Researcher: The target is a flagellar FlbT family protein from Rhodospirillaceae: MSLKINLAQGESILIGKAKVQNGGSGRCVLIVSGSENVLREKRIMLEKDATTPVRRLYFLTQSIYLADDKPILFDLYHQIAREAVAAWPILTGPITDIGELILVERYYDALMACHALVDVERELLGEAAEETQK

The starting design is a 75-residue minibinder: MEEEYLREYRRVMRLYGRLLERGDDETASRVIRAAERAARVYRRSRRARESERPEIEREMRRILEELRRLLREYE

Co-folded model of the target and the binder:
């Protein structure tokens, strides 16, 4: 699969294990061919920021996507998914869908679904905060 | 068998979520443990050597039956 990636000056991207930064004086376009997994720096979840159940699930899924081989990753998924479902029972369906994608090794699709779910969690947390304003 | 296995796994995971919503933590614990084992065996089956395949397929059939029993009982 081939990916076309625009990078602003100074912008970084992960390609496999490598961080690639545009060190030039303007925008550039990368054509990434082969089987390496790619993730834009702005989409990278840092471990310190994985502070909610769905963010922790995103961080795990990101680790699976970027890693070459982590054969025990699905066992870790159940641990984190259990916590996420307990916190947000209404999200059980989407969380299950993500787990199934991981199980069949569709890791990029799982990561994108989880990214969307982080946004949903953020909205739910915002709504919860409004509900507790008395 | 693979499609069937994943279908029942999905149903078991959704059952787990419903059990948690009801507060039936003891049943939820049994259900998620079965799902965890199912996922682990599925992953092994994708990487199995030819010599391992008959045993893993037998284990998958046993697990499939267990998932179906849980679904019949609690779904």
């Amino acid at each position: 699969m081939s990916l076309k990636i625009n990078l602003a000056q100074g912008e970084s991207i992960l390609i496999g294990k490598a961080k690639v930064q545009n060190g030039g004086s303007g925008r550039c376009v990368l054509i990434v061919s082969g089987s390496e997994n790619v993730l834009r720096e702005k989409r990278i979840m840092l471990e310190k920021d994985a502070t909610t159940p769905v963010r922790r699930l995103y961080f795990l899924t990101q680790s699976i996507y970027l890693a070459d081989d982590k054969p025990i990753l699905f066992d870790l998924y159940h641990q984190i998914a259990r916590e996420a479902v307990a916190a947000w029972p209404i999200l059980t369906g989407p969380i299950t869908d993500i787990g199934e994608l991981i199980l069949v090794e569709r890791y990029y699709d799982a990561l994108m679904a989880c990214h969307a779910l982080v946004d949903v969690e953020r909205e739910l947390l915002g709504e919860a905060a409004e509900e507790t304003q008395k | 068998m693979e499609e069937e296995y994943l279908r029942e796994y999905r149903r078991v995971m959704r059952l787990y979520g419903r059990l948690l919503e009801r507060g039936d933590d003891e049943t939820a614990s049994r259900v998620i443990r079965a799902a965890e084992r199912a996922a682990r065996v599925y992953r092994r089956s994708r990487r199995a050597r030819e010599s391992e395949r008959p045993e893993i397929e037998r284990e998958m059939r046993r697990i499939l039956e267990e998932l179906r029993r849980l679904l019949r009982e609690y779904e």

Where do they meet?

Modeller: On a mostly helical target surface spanning Pro71 to Glu105. The binder's helix 1 reaches target Val85, Asp97, Glu100, Leu103 and Val104, and helix 2 reaches Phe74, His78, Leu103 and Glu105. Every structure and outcome here is a computed prediction, plausible but untested by experiment.

Researcher: The first candidate makes the replacements R33Q and R43M in helix 2. Is predicted binding lost?

Modeller: No, it's gained, and this becomes the current lead. Binder Arg43 only grazes target Pro71, Phe74 and Asp75, whereas Met43 settles against Phe74 and Leu103, a greasy patch that may prefer an uncharged neighbour. Position 33 has no lasting target contact either way, but the replacements come together, so neither gets sole credit.

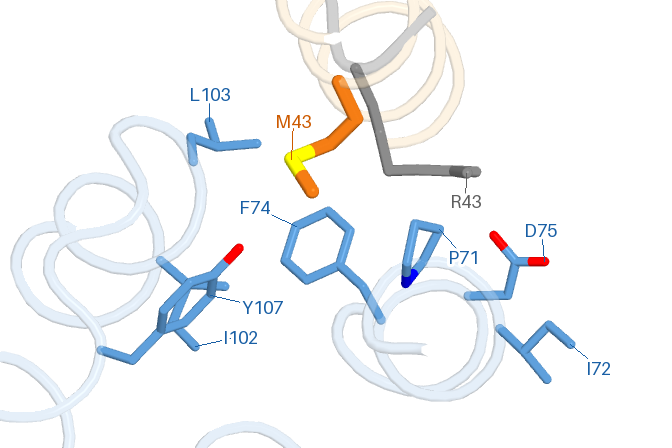
R43M near target Phe74 and Leu103, with the old side chain gray, the new one orange and target residues blue. Only one of the repeated predictions is pictured each time, with dashes for its possible hydrogen bonds; the discussion ignores those that don't recur across predictions.

Researcher: Is the binder improved by Y16E, G17S and E36L?

Modeller: It appears not; predicted binding worsens greatly, with no reliable pose. In the current lead, Tyr16 lies against target Arg82 and Val85, Gly17 skims Val85, Pro89 and Thr92, and Glu36 forms a salt bridge with Arg82. Losing the ring or the salt bridge could each be costly.

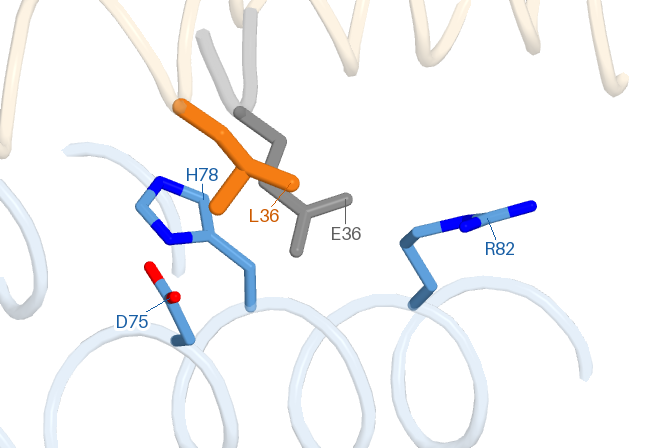
E36L near target Asp75, His78 and Arg82.

Researcher: True or false: with L6V in helix 1, the binder no longer binds as well as the current lead.

Modeller: True, it is predicted to bind far less well. Leu6 only brushes target Glu100, Leu103 and Val104, so contacts hardly explain this. Valine's poorer fit to helices may matter.

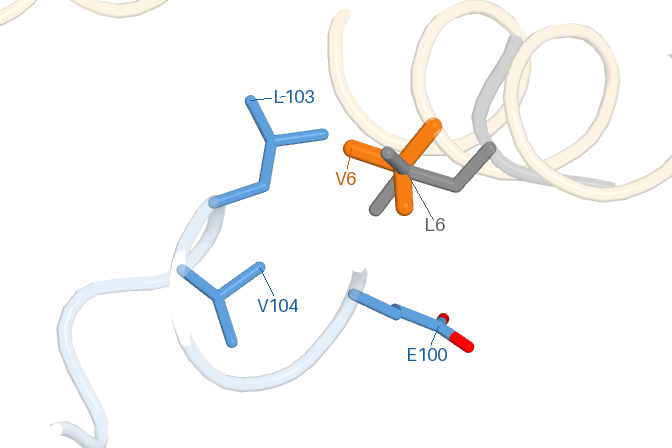
L6V near target Glu100, Leu103 and Val104.

Researcher: True or false: A39V in helix 2 makes it a weaker binder.

Modeller: True, the prediction is much weaker. Ala39 rests against target Phe74, and a branched side chain probably lacks room there.

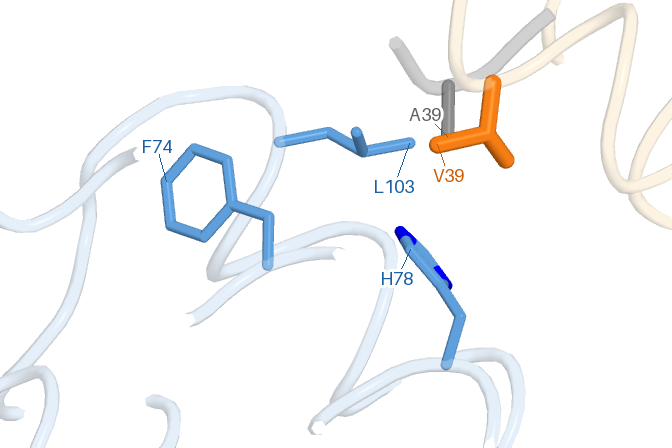
A39V near target Phe74, His78 and Leu103.

Researcher: Is predicted binding lost with L20R, E21G and R47Q?

Modeller: No, it's gained, and all three carry forward. Arg20 keeps leucine's contact with target Ala86 but gives up Val85. Gly21 eases away from Pro89, and Gln47 touches Pro71 as arginine does. Elsewhere, binder Tyr16 gains a hydrogen bond to the Arg82 backbone, and binder Arg40 a salt bridge with Asp75, suggesting a slightly different seating.

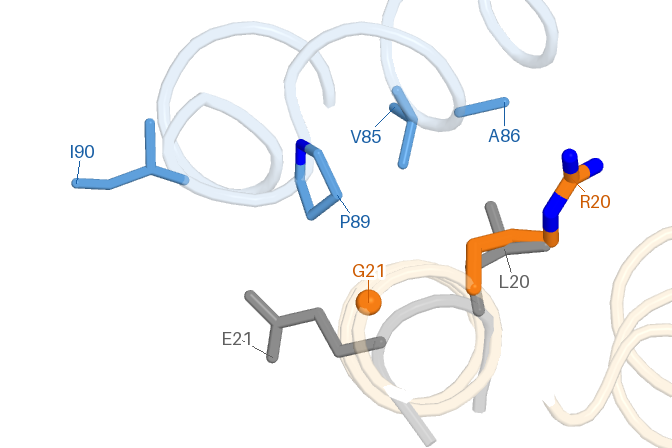
L20R and E21G near target Val85, Ala86 and Pro89.

Researcher: Is the binder improved by E36R and Q47H?

Modeller: It appears not; modelled binding falls steeply. Glu36 touches target His78 and pairs with Arg82, so arginine would turn an attraction into a repulsion. Changing position 47, beside target Pro71, may contribute too.

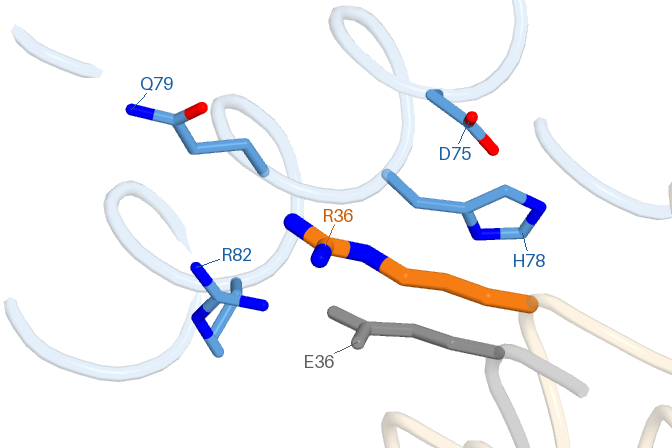
E36R near target His78 and Arg82.

Researcher: True or false: with Y16W, I32E and Q47F, it no longer matches the current lead.

Modeller: True, expected binding is far poorer. Tyr16 and Ile32 both lean on target Arg82, while Gln47 meets Pro71. Tryptophan lacks tyrosine's hydroxyl and glutamate replaces a hydrophobic contact, but with no dependable pose the blame can't be divided.

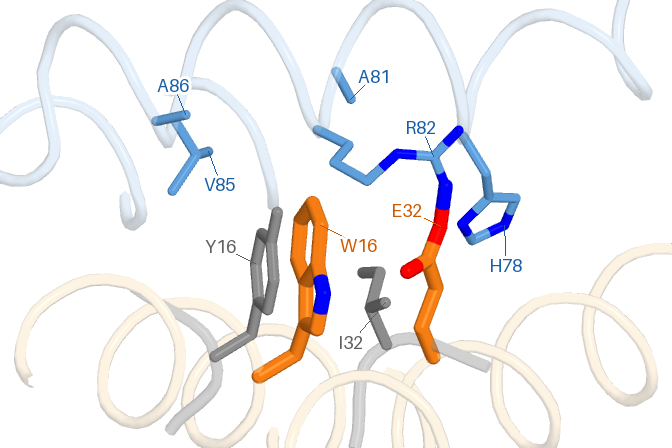
Y16W and I32E near target His78, Arg82 and Val85.

Researcher: True or false: Y9S, R10Q and M13L in helix 1 weaken the binder.

Modeller: True, it becomes much weaker in the model. Tyr9 hydrogen-bonds to target His78 and touches Leu103, Arg10 pairs with Glu100, and Met13 meets Thr96. Serine removes the ring and glutamine the charge, which probably loosens this stretch.

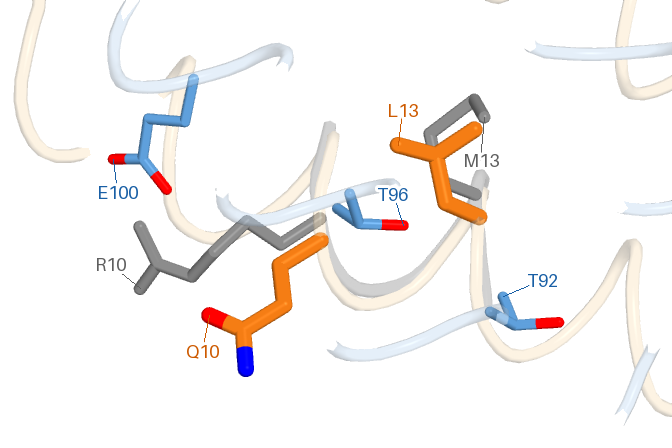
R10Q and M13L overlaid on the earlier design's pose, near target Thr96 and Glu100.

Researcher: Is predicted binding lost with Y9A, A39R and Q47R?

Modeller: Yes, it declines sharply. Alanine strips away the Tyr9 ring, and arginine must fit where Ala39 nestles among target Phe74, His78 and Leu103. Arg47 is a less likely culprit, since earlier leads carry it.

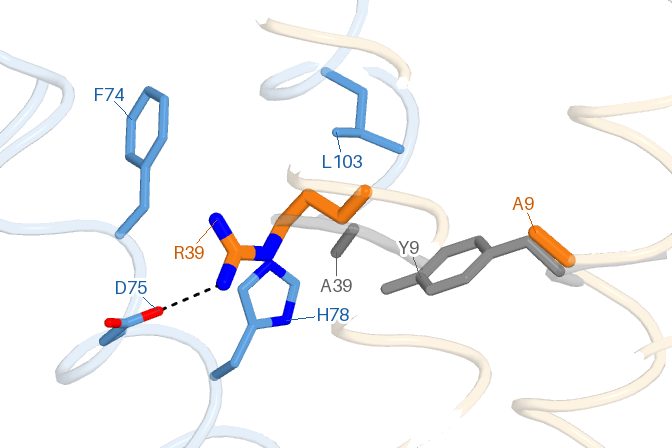
A39R and Y9A near target Phe74, His78 and Leu103.

Researcher: Is the binder improved by M13Y alone?

Modeller: It appears so; predicted binding improves, and this is now the current lead. Tyr13 meets target Thr96 just as methionine does, perhaps covering it better with a broad ring. Binder Tyr9 loses its contacts with His78, and binder Ala39 loses Phe74, so the contacts alone don't explain the gain.

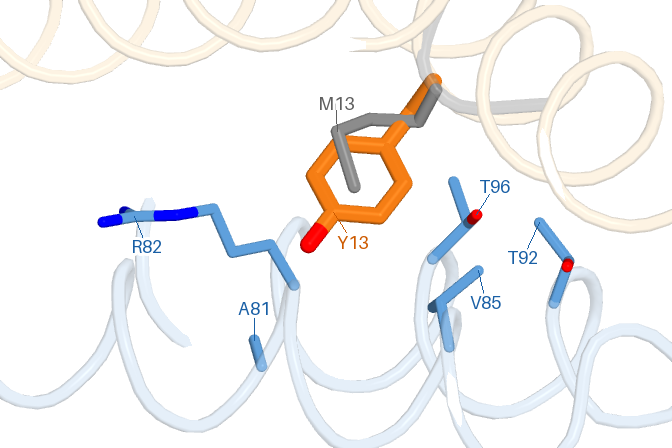
M13Y near target Val85, Thr92 and Thr96.

Researcher: True or false: with G21E, it no longer binds as well as the current lead.

Modeller: True, it is predicted to bind less well. Restoring glutamate turns a faint touch on target Pro89 into fuller contact, yet a charged side chain may suit that nonpolar loop residue poorly. This suggests Gly21 contributes to the earlier gain.

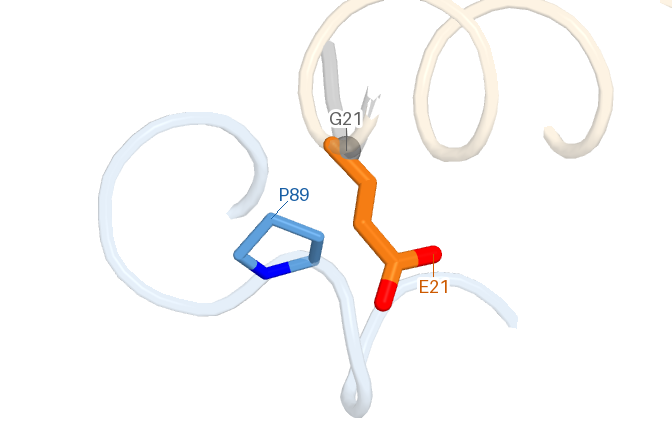
G21E beside target Pro89.

Researcher: True or false: Y9I with G21L makes it a weaker binder.

Modeller: True, computed binding is far weaker. Isoleucine may not reproduce the fit of Tyr9 against target Leu103, and leucine adds bulk beside Pro89. Either could be responsible.

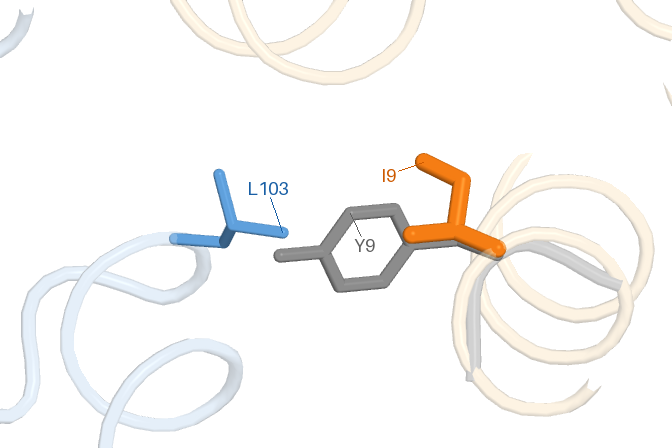
Y9I overlaid on the earlier design's pose, beside target Leu103.

Researcher: Is predicted binding lost with M43S?

Modeller: No, it's gained, and Ser43 joins the current lead. Serine keeps the contact with target Phe74 and gives up Leu103, while binder Arg46 comes to rest against Glu105. So methionine's greasy bulk isn't required, and a small, uncharged residue may let helix 2 settle better.

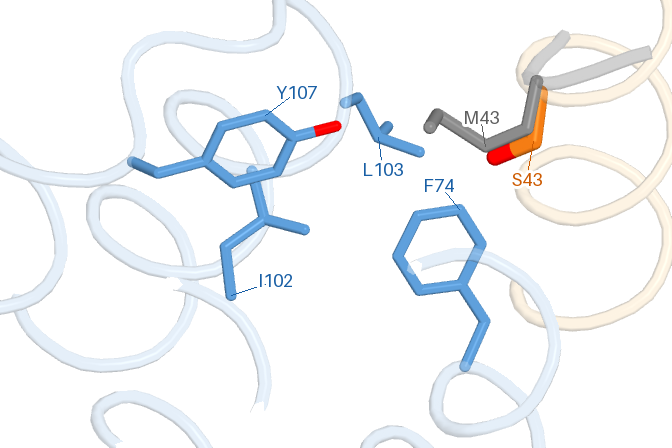
M43S near target Phe74 and Leu103.

Researcher: Is the binder improved by Y42L in helix 2?

Modeller: It appears not; the prediction hardly changes, and Tyr42 stays. Leucine keeps the contact with target Leu103 but loses Val104, while binder Arg46 gains a hydrogen bond to the Leu103 backbone. The two effects may cancel.

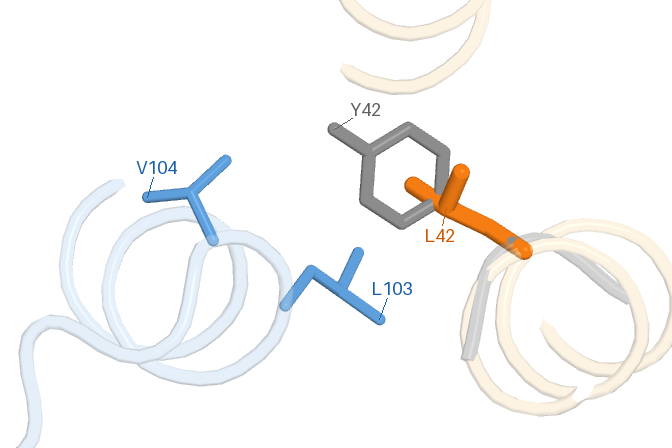
Y42L near target Leu103 and Val104.

Researcher: True or false: with A39Q, S43H and Q47E, it no longer matches the current lead.

Modeller: True, it is expected to bind far less well. Ala39 sits against target Leu103 and Ser43 against Phe74, while Gln47 just skims Pro71. Larger polar groups may crowd that hydrophobic patch, though no replacement is isolated.

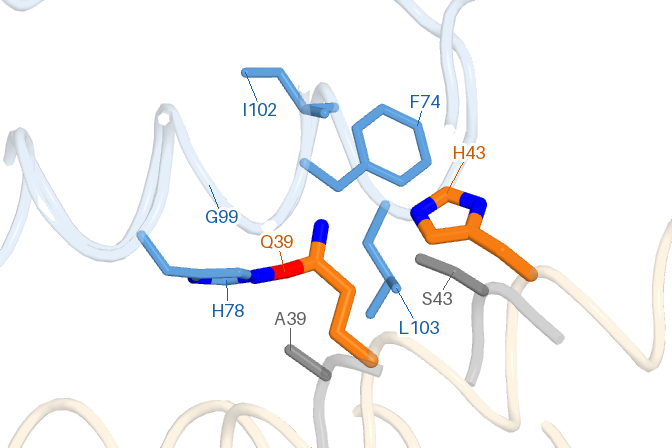
A39Q and S43H near target Phe74, His78 and Leu103.

Researcher: True or false: Y16K, E36A and A39M weaken the binder.

Modeller: True, it is modelled as much weaker. Both Tyr16 and Glu36 hold target Arg82. Lysine brings a like charge near it, alanine removes the salt bridge, and methionine again enlarges position 39. All are plausible costs.

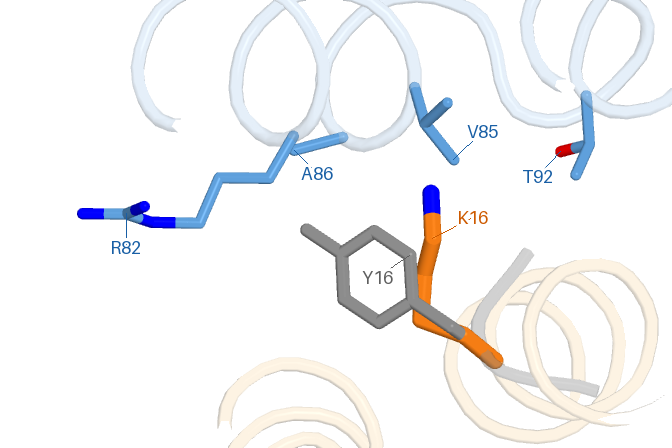
Y16K overlaid on the earlier design's pose, near target Arg82 and Val85.

Researcher: Is predicted binding lost with R40K in helix 2?

Modeller: No, it's preserved, and the current lead keeps Arg40. Arginine now makes only glancing contact with target Asp75, whereas lysine forms a salt bridge. That brings no clear benefit, perhaps because water competes for both charges.

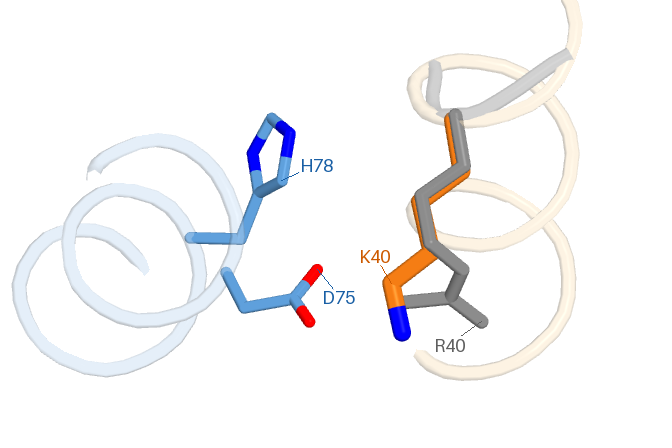
R40K near target Asp75 and His78.

Researcher: Which design comes out best overall?

Modeller: The one carrying M13Y, L20R, E21G, R33Q, R43S and R47Q. It is predicted to bind far better than the start, with a confidently modelled interface: MEEEYLREYRRVYRLYGRLRGRGDDETASRVIQAAERAARVYSRSRQARESERPEIEREMRRILEELRRLLREYE

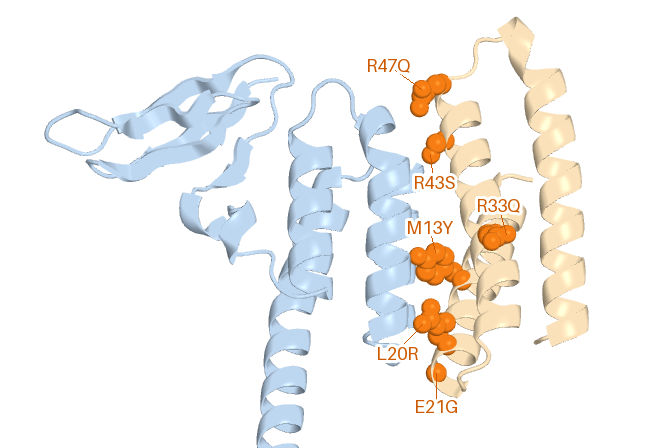
The final complex, with the target pale blue, the binder pale orange and side chains that differ from the start as orange spheres.

Researcher: What does this target want from a binder?

Modeller: The predictions favor surrounding target Arg82 with an aromatic Tyr16, a hydrophobic Ile32 and an acidic Glu36. They favor covering target Phe74, Leu103 and Val104 with Tyr9, tyrosine or leucine at 42, and small residues at 39 and 43. Binder Tyr13 suits target Thr96, while binder Arg10, Arg14 and Arg46 complement target Glu100, Asp97 and Glu105. Near target Ala86 and Pro89, the best design uses Arg20 and Gly21.

They argue against valine at 6, glutamate at 21 and anything larger than alanine at 39. Replacing binder Tyr9, Tyr16 or Glu36 also looks risky, though that evidence comes only from combined replacements.